# Side-chain swaps in a nanobody against a bacterial nucleotide-binding protein

The starting design is a nanobody (VHH) directed at a nucleotide-binding protein from Gammaproteobacteria.

Target sequence: MPSFDIVSEVDLQEARNAVDNASREVESRFDFRGVEATFELNDANKTIKVLSESDFQVNQLLDILRAKLLRARY

Starting design: QVQLVESGGGLVQAGDSLRLSCAASGLTSSITALGWFRQAPGREREFVASILVKNGKTYGTDSVKGRFAISRDNAKNTMYLQMNSLKPEDTAVYYCAAEEILSGGDYQDYWGQGTQVTVSS

The two are predicted to dock like this:
């Protein structure tokens, strides 16, 4: 499966909040029904792995995650 | 503006087939998926099937898998739901839907008015 890692510049609690919010949005959107889509936070490396079924869908997940990370700072 | 108009609903017997149509207009490049939802009386609206605009991949929920097929005629901006082997449990109002990605990572769903499907035993 395609994946991409993002190095998080925010603290761990903000990263967890962003991942939770991004996961909620993916669960609510019907364009991800039946699509493998996950966010995995790695505390040690301060990275978030984004996995999905295509590069296009990985990019969609990255857009969602980046928006949630931005909101986590405010 | 996005407009979605369903047609093709009706009263049928268990085991029958029915094809729903959704005429879509005003779709923008930020629409990522089209789909069908249904709502039976006293129940929450539930997902039935979807088709991705970019690559045409389809997905149907477990209760309809193998019986219902979603398809799209891009030239006519029309989406279809072919419903085979209908059961009384499929009785519901069926809604056509579109999902749009907004700036800032948000999204919005658009809904048609709904078409009634009634399956008698």
């Amino acid at each position: 499966m395609p994946s991409f890692d993002i190095v998080s510049e925010v603290d761990l609690q903000e990263a967890r909040n962003a991942v939770d919010n991004a996961s909620r949005e993916v669960e609510s959107r019907f364009d991800f029904r039946g699509v493998e889509a996950t966010f995995e936070l790695n505390d040690a490396n301060k990275t978030i792995k984004v996995l999905s079924e295509s590069d296009f869908q990985v990019n969609q997940l990255l857009d969602i995650l980046r928006a949630k990370l931005l909101r986590a700072r405010y | 503006q996005v407009q979605l108009v369903e047609s093709g609903g009706g009263l049928v017997q268990a085991g029958d087939s029915l094809r729903l149509s959704c005429a879509a207009s005003g779709l923008t490049s930020s629409i990522t998926a089209l789909g069908w939802f249904r709502q039976a009386p006293g129940r929450e609206r539930e997902f039935v099937a979807s088709i991705l605009v970019k690559n045409g991949k389809t997905y149907g929920t477990d209760s309809v898998k193998g019986r219902f097929a979603i398809s799209r005629d891009n030239a006519k901006n029309t989406m279809y739901l072919q419903m085979n082997s209908l059961k009384p449990e499929d009785t519901a109002v069926y809604y056509c839907a579109a999902e749009e990605i907004l700036s800032g990572g948000d999204y919005q769903d658009y809904w048609g008015q709904g078409t009634q499907v009634t399956v008698s035993s």

Numbering is sequential along each chain. Every structure and binding outcome here comes from computation rather than experiment.

The binder surrounds target Phe30 with Ala33 of CDR1, framework Phe37 and Phe47, Ser50 of CDR2, and Ala97, Glu99 and Asp109 of CDR3. Binder Thr32 hydrogen-bonds to target Asp31, and binder Lys57 forms a salt bridge with target Glu53. Each variant is compared with the reference, the best design so far, initially the starting design.

## A97I

Judged against the reference, A97I confers much weaker predicted binding. Binder Ala97 lies against target Phe30, and the variant has no reliable placement. Isoleucine may be too bulky beside the ring.

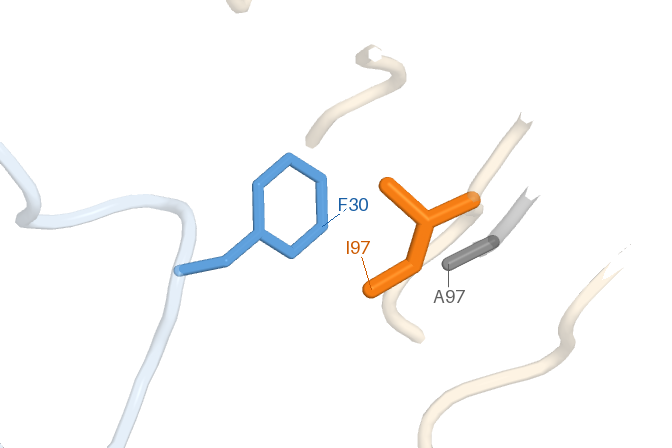
A97I near target Phe30, with the old side chain gray, the new one orange and target residues blue. Each close-up shows one of several predicted models, with close polar atoms joined by dashes; the discussion ignores those that don't recur across predictions.

## A33H

A33H signals a large predicted affinity loss. Binder Ala33 fits against target Phe30 and Asp31, where an imidazole probably lacks room. The modelled complex becomes uncertain.

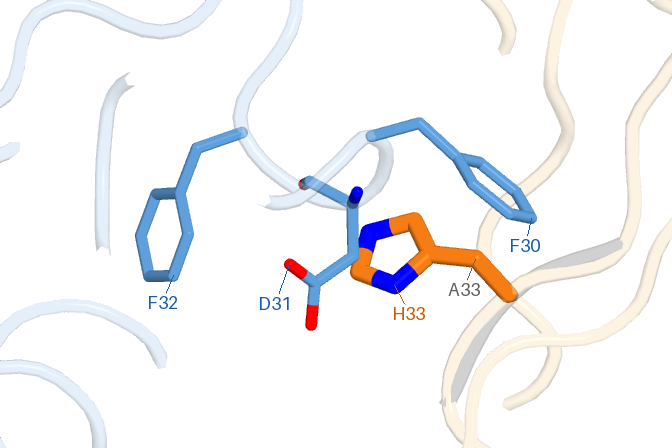
A33H laid onto the earlier pose, with target Phe30, Asp31 and Phe32.

## A33I

With A33I, predicted binding is sharply down. No dependable pose replaces alanine's contacts with target Phe30 and Asp31. Nonpolar isoleucine fares as poorly as histidine, suggesting that size is the constraint.

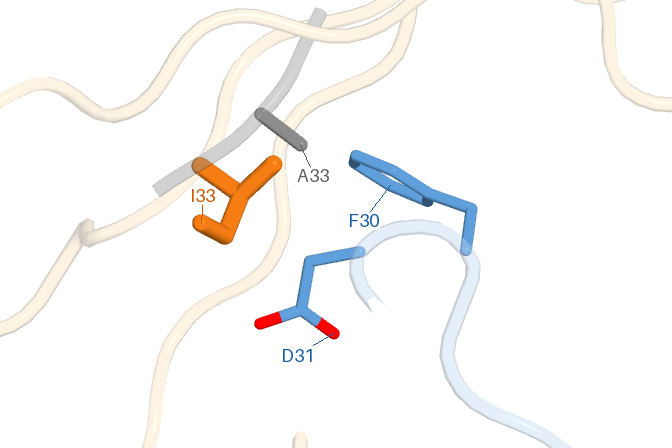
A33I beside target Phe30 and Asp31.

## A97V

The computed effect of A97V on binding is negative. Valine also leaves the pose unresolved, though it costs less than isoleucine. That order is consistent with crowding against target Phe30.

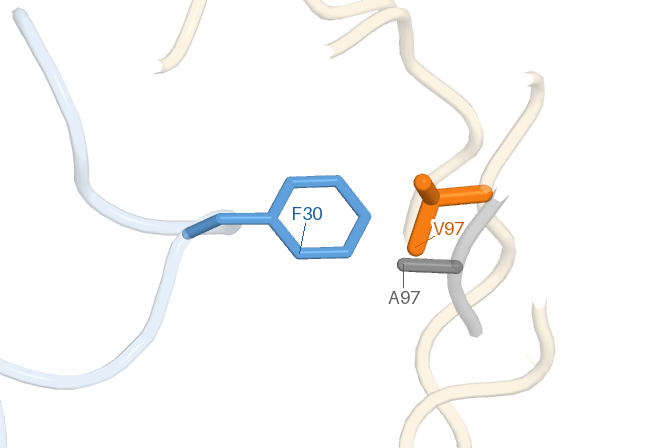
A97V beside target Phe30.

## E99M

E99M is expected to weaken binding greatly. Binder Glu99 contacts target Arg29 and Phe30 and hydrogen-bonds to the backbone of Phe30 and Asp31. Methionine removes a like charge near Asp31, but the variant finds no settled position. The carboxylate's hydrogen bonds probably outweigh that repulsion.

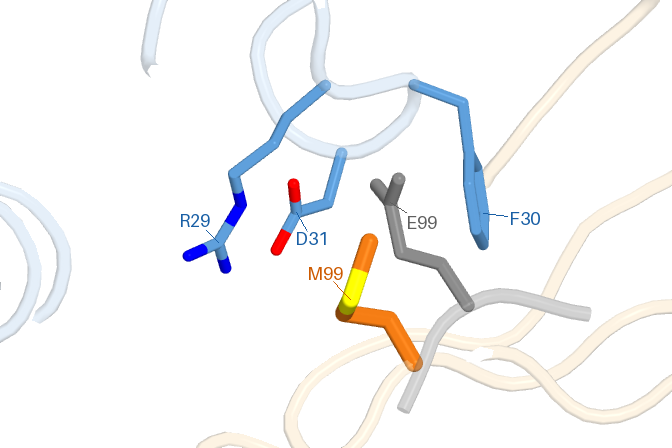
E99M with target Arg29, Phe30 and Asp31.

## G35L

With G35L, predicted affinity falls steeply. Binder Gly35 only grazes target Phe30, and the leucine variant cannot be placed reliably. Glycine may leave space that the ring needs.

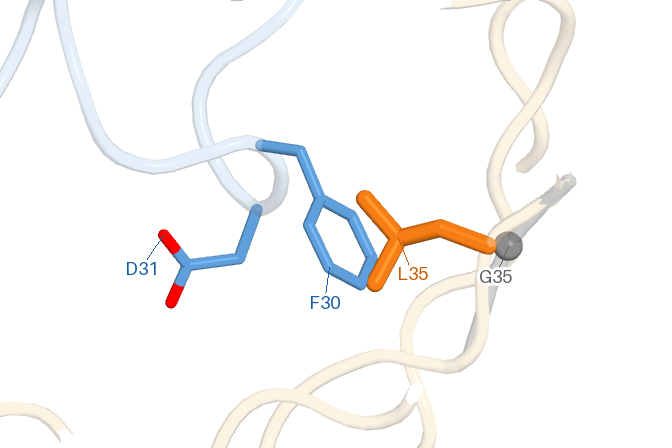
G35L laid onto the earlier pose, with target Phe30 and Asp31.

## Y59L

Relative to the reference, Y59L confers far poorer predicted binding. Binder Tyr59 rests on the target loop at Arg33 and Gly34; with leucine the arrangement is uncertain. A flat aromatic ring plausibly covers this loop better than a shorter, branched chain.

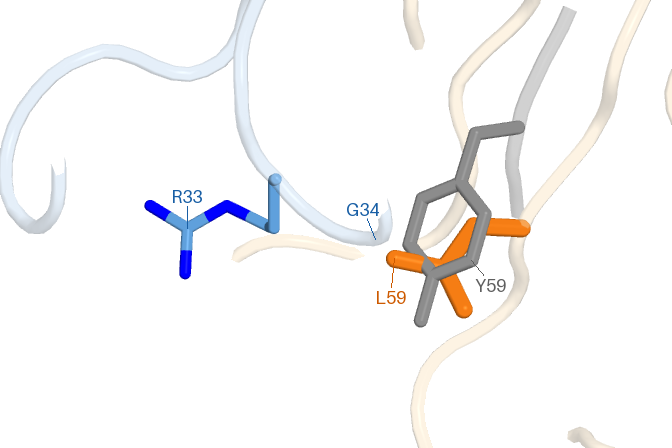
Y59L with target Arg33 and Gly34.

## A98L

A98L points to a predicted affinity loss. Binder Ala98 has only marginal contact with target Phe30, and leucine yields no trustworthy pose. The contacts do not explain the result.

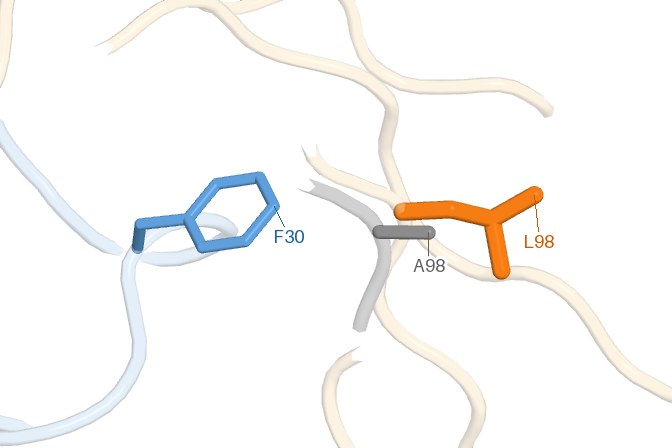
A98L near target Phe30.

## D109F

With D109F, modelled binding is down. Binder Asp109 borders target Phe30, and although phenylalanine could in principle pair with that ring, no clear binding mode emerges. Aspartate may help shape CDR3.

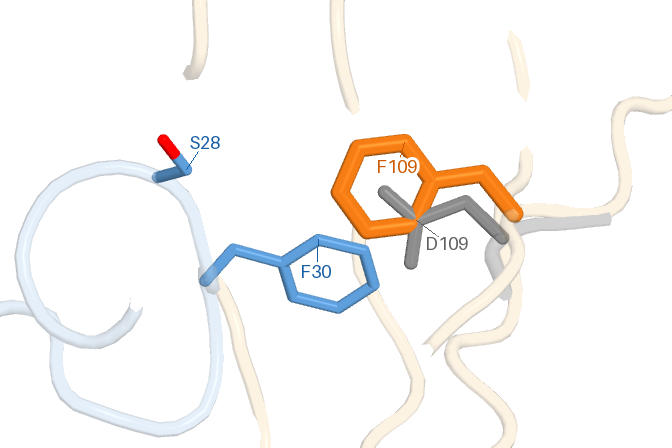
D109F with target Ser28 and Phe30.

## D109P

The predicted effect of D109P is strongly negative. Aspartate's contact with target Phe30 again gives way to an uncertain pose. Proline's backbone restriction may disturb CDR3 more than phenylalanine does.

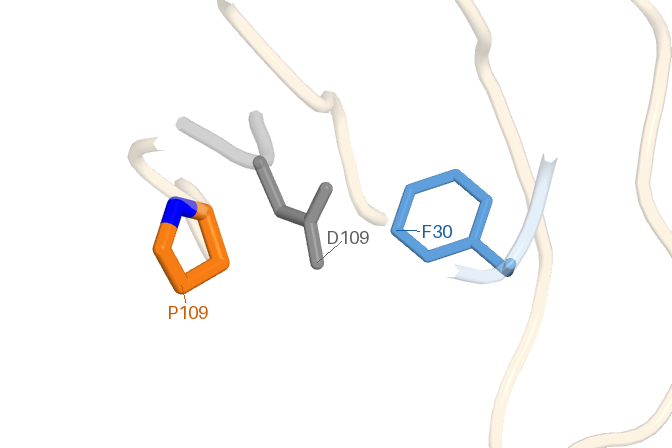
D109P near target Phe30.

## I101Y

I101Y is expected to strengthen binding greatly. Binder Ile101 touches target Arg29, whereas tyrosine lies against Gln60 and Asp63 and hydrogen-bonds to Asp63. A ring with a polar tip appears well suited to this helix surface.

Elsewhere, binder Thr32 gains contact with target Phe56, binder Glu99 with target Asp31, and the binder's Gly105 backbone hydrogen-bonds to target Arg29. This variant becomes the reference.

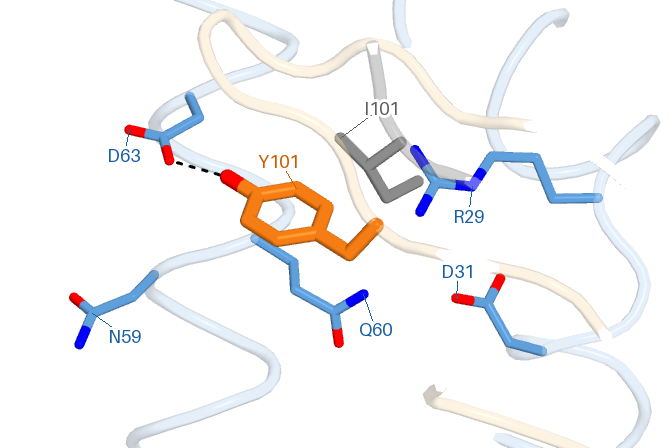
I101Y with target Arg29, Asp31, Asn59, Gln60 and Asp63.

## Y107F

With Y107F, predicted affinity stays about level. Phenylalanine keeps the contacts with target Glu25 and Arg29 but lacks the hydrogen bond that binder Tyr107 makes to target Ser28 in the reference. That bond seems dispensable, and the reference stands.

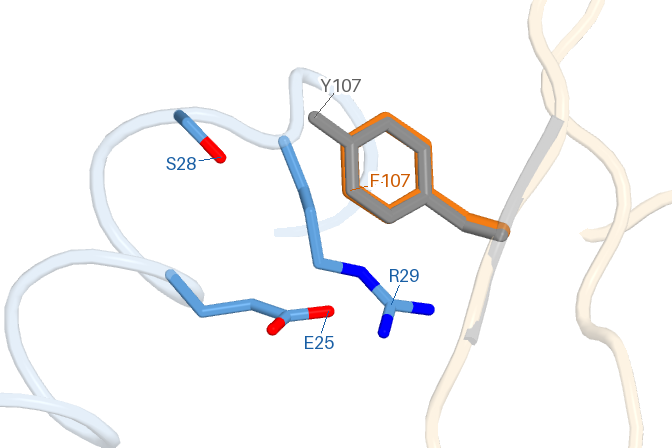
Y107F with target Glu25, Ser28 and Arg29.

## K54I

Against the reference, K54I confers essentially no change in predicted binding. Lysine and isoleucine both lean on target Phe56, suggesting that hydrocarbon contact matters more here than charge. The swap is not retained.

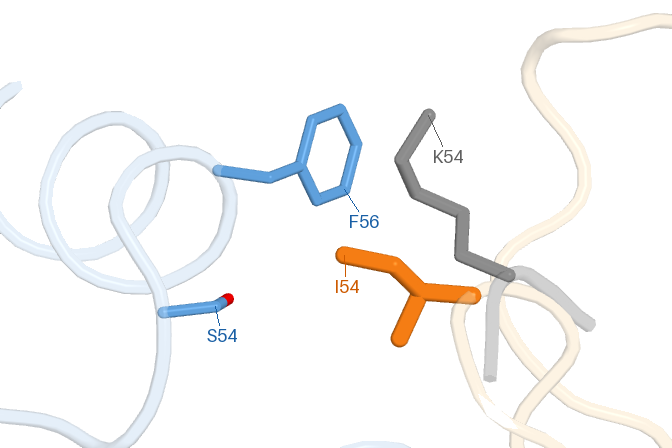
K54I with target Ser54 and Phe56.

## T32N

T32N registers as a predicted affinity loss. Like threonine, asparagine hydrogen-bonds to target Asp31 and touches Asp31 and Phe56. However, binder Asp109 loses contact with target Phe30, and binder Tyr107 loses its apparently dispensable bond to target Ser28. A small shift in seating may be responsible.

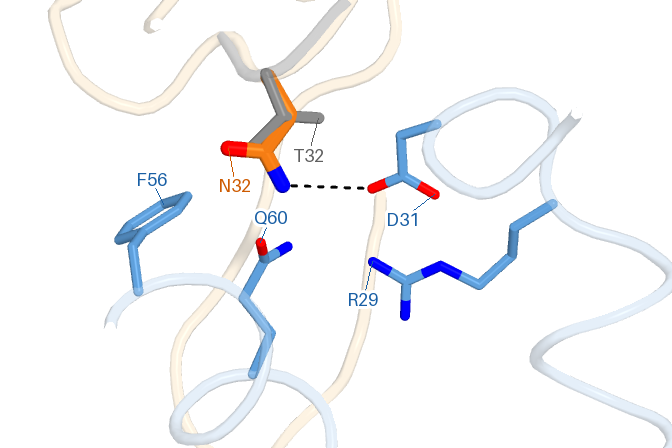
T32N with target Arg29, Asp31, Phe56 and Gln60.

## G105N

With G105N, computed binding is down. Asparagine hydrogen-bonds to target Glu25 and touches Ala67, while binder Tyr101 gains contact with target Arg29. Glycine's backbone hydrogen bond to Arg29 disappears, however, and the additions apparently do not compensate for this or for lost flexibility.

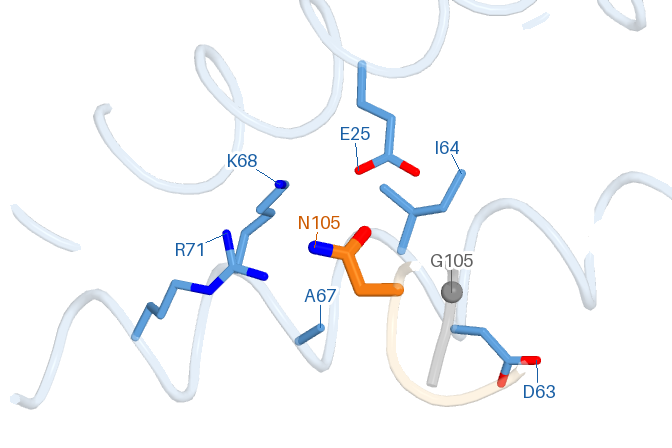
G105N with target Glu25, Asp63, Ile64, Ala67, Lys68 and Arg71.

## G35F

The modelled effect of G35F is strongly negative. Glycine's faint contact with target Phe30 gives way to an unresolved complex, as with leucine. Both results suggest that this position has no room for bulk.

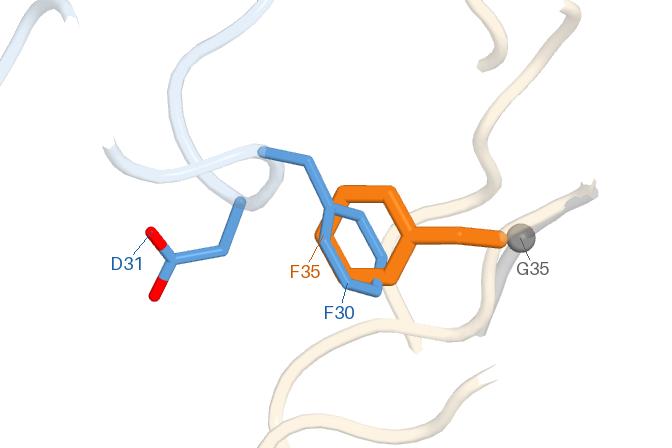
G35F laid onto the earlier pose, with target Phe30 and Asp31.

## Y101Q

Y101Q is predicted to weaken binding severely. Glutamine can donate hydrogen bonds, but no stable placement replaces tyrosine's contacts with target Gln60 and Asp63. Since tyrosine also surpasses isoleucine, its advantage probably lies in combining a broad ring with a hydroxyl.

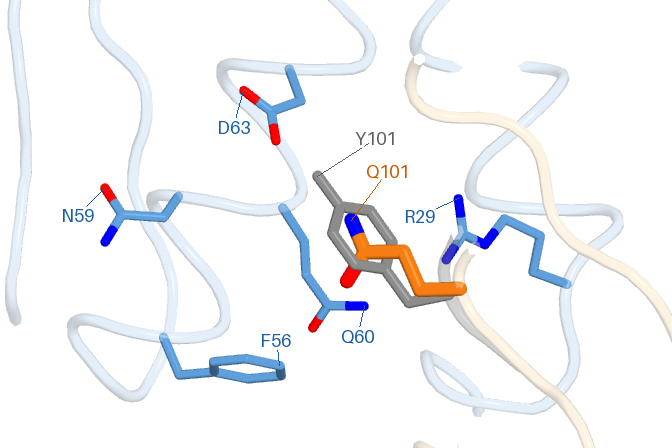
Y101Q laid onto the earlier pose, with target Arg29, Phe56, Asn59, Gln60 and Asp63.

## Q108P

With Q108P, predicted affinity increases. Binder Gln108 has no consistent target contact, whereas proline meets target Phe30. The backbones of binder Glu100 and Tyr101 now hydrogen-bond to target Arg29, and Tyr101 reaches target Phe56.

Hydrogen bonds are lost from binder Glu99 to the target's Asp31 backbone, from binder Gly105 to target Arg29, and from binder Tyr107 to target Ser28. Proline may both add nonpolar contact and favor a better-fitting CDR3 shape. The swap is carried forward.

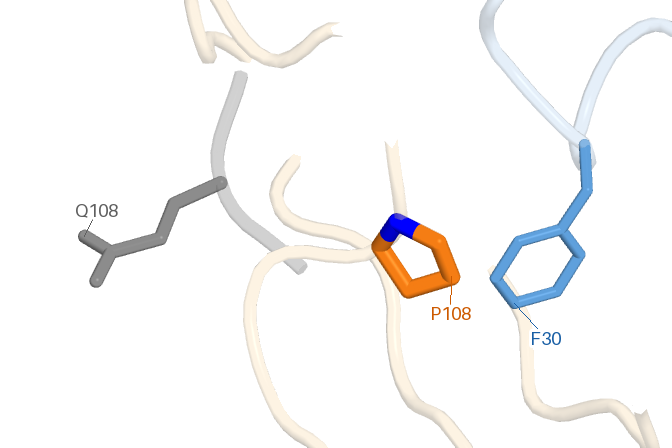
Q108P beside target Phe30, with the old binder laid onto the new pose.

## Final design

The best design overall combines I101Y and Q108P.

Final sequence: QVQLVESGGGLVQAGDSLRLSCAASGLTSSITALGWFRQAPGREREFVASILVKNGKTYGTDSVKGRFAISRDNAKNTMYLQMNSLKPEDTAVYYCAAEEYLSGGDYPDYWGQGTQVTVSS

Its predicted binding is far better than that of the starting design, although the modelled interface is only moderately certain.

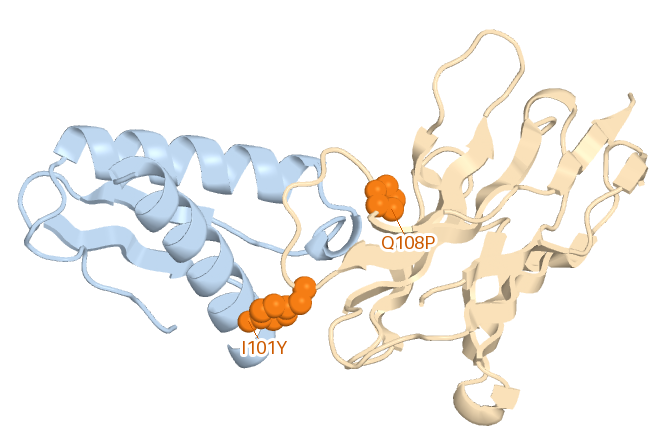
The final complex, with the target pale blue, the binder pale orange and the side chains changed by I101Y and Q108P as orange spheres.

## What the target wants from a binder

The predictions favor a close-fitting pocket for target Phe30, with small binder residues at Ala33, Gly35 and Ala97, aromatic walls from Phe37 and Phe47, and Pro108 alongside. They also favor binder Glu99, which in the final model hydrogen-bonds to the target's Phe30 backbone and forms a salt bridge with Arg29.

Beyond the pocket, they favor binder Tyr101 against target Phe56, Gln60 and Asp63, binder Tyr59 over target Arg33 and Gly34, and binder Thr32 beside target Asp31. Binder position 54 tolerates isoleucine, and position 107 tolerates phenylalanine.

On the binder, the predictions argue against added bulk at 33, 35, 97 and 98, loss of the ring at 59 or 101, and loss of the carboxylate at 99. Asparagine at 32 or 105 and phenylalanine or proline at 109 are likewise disfavored.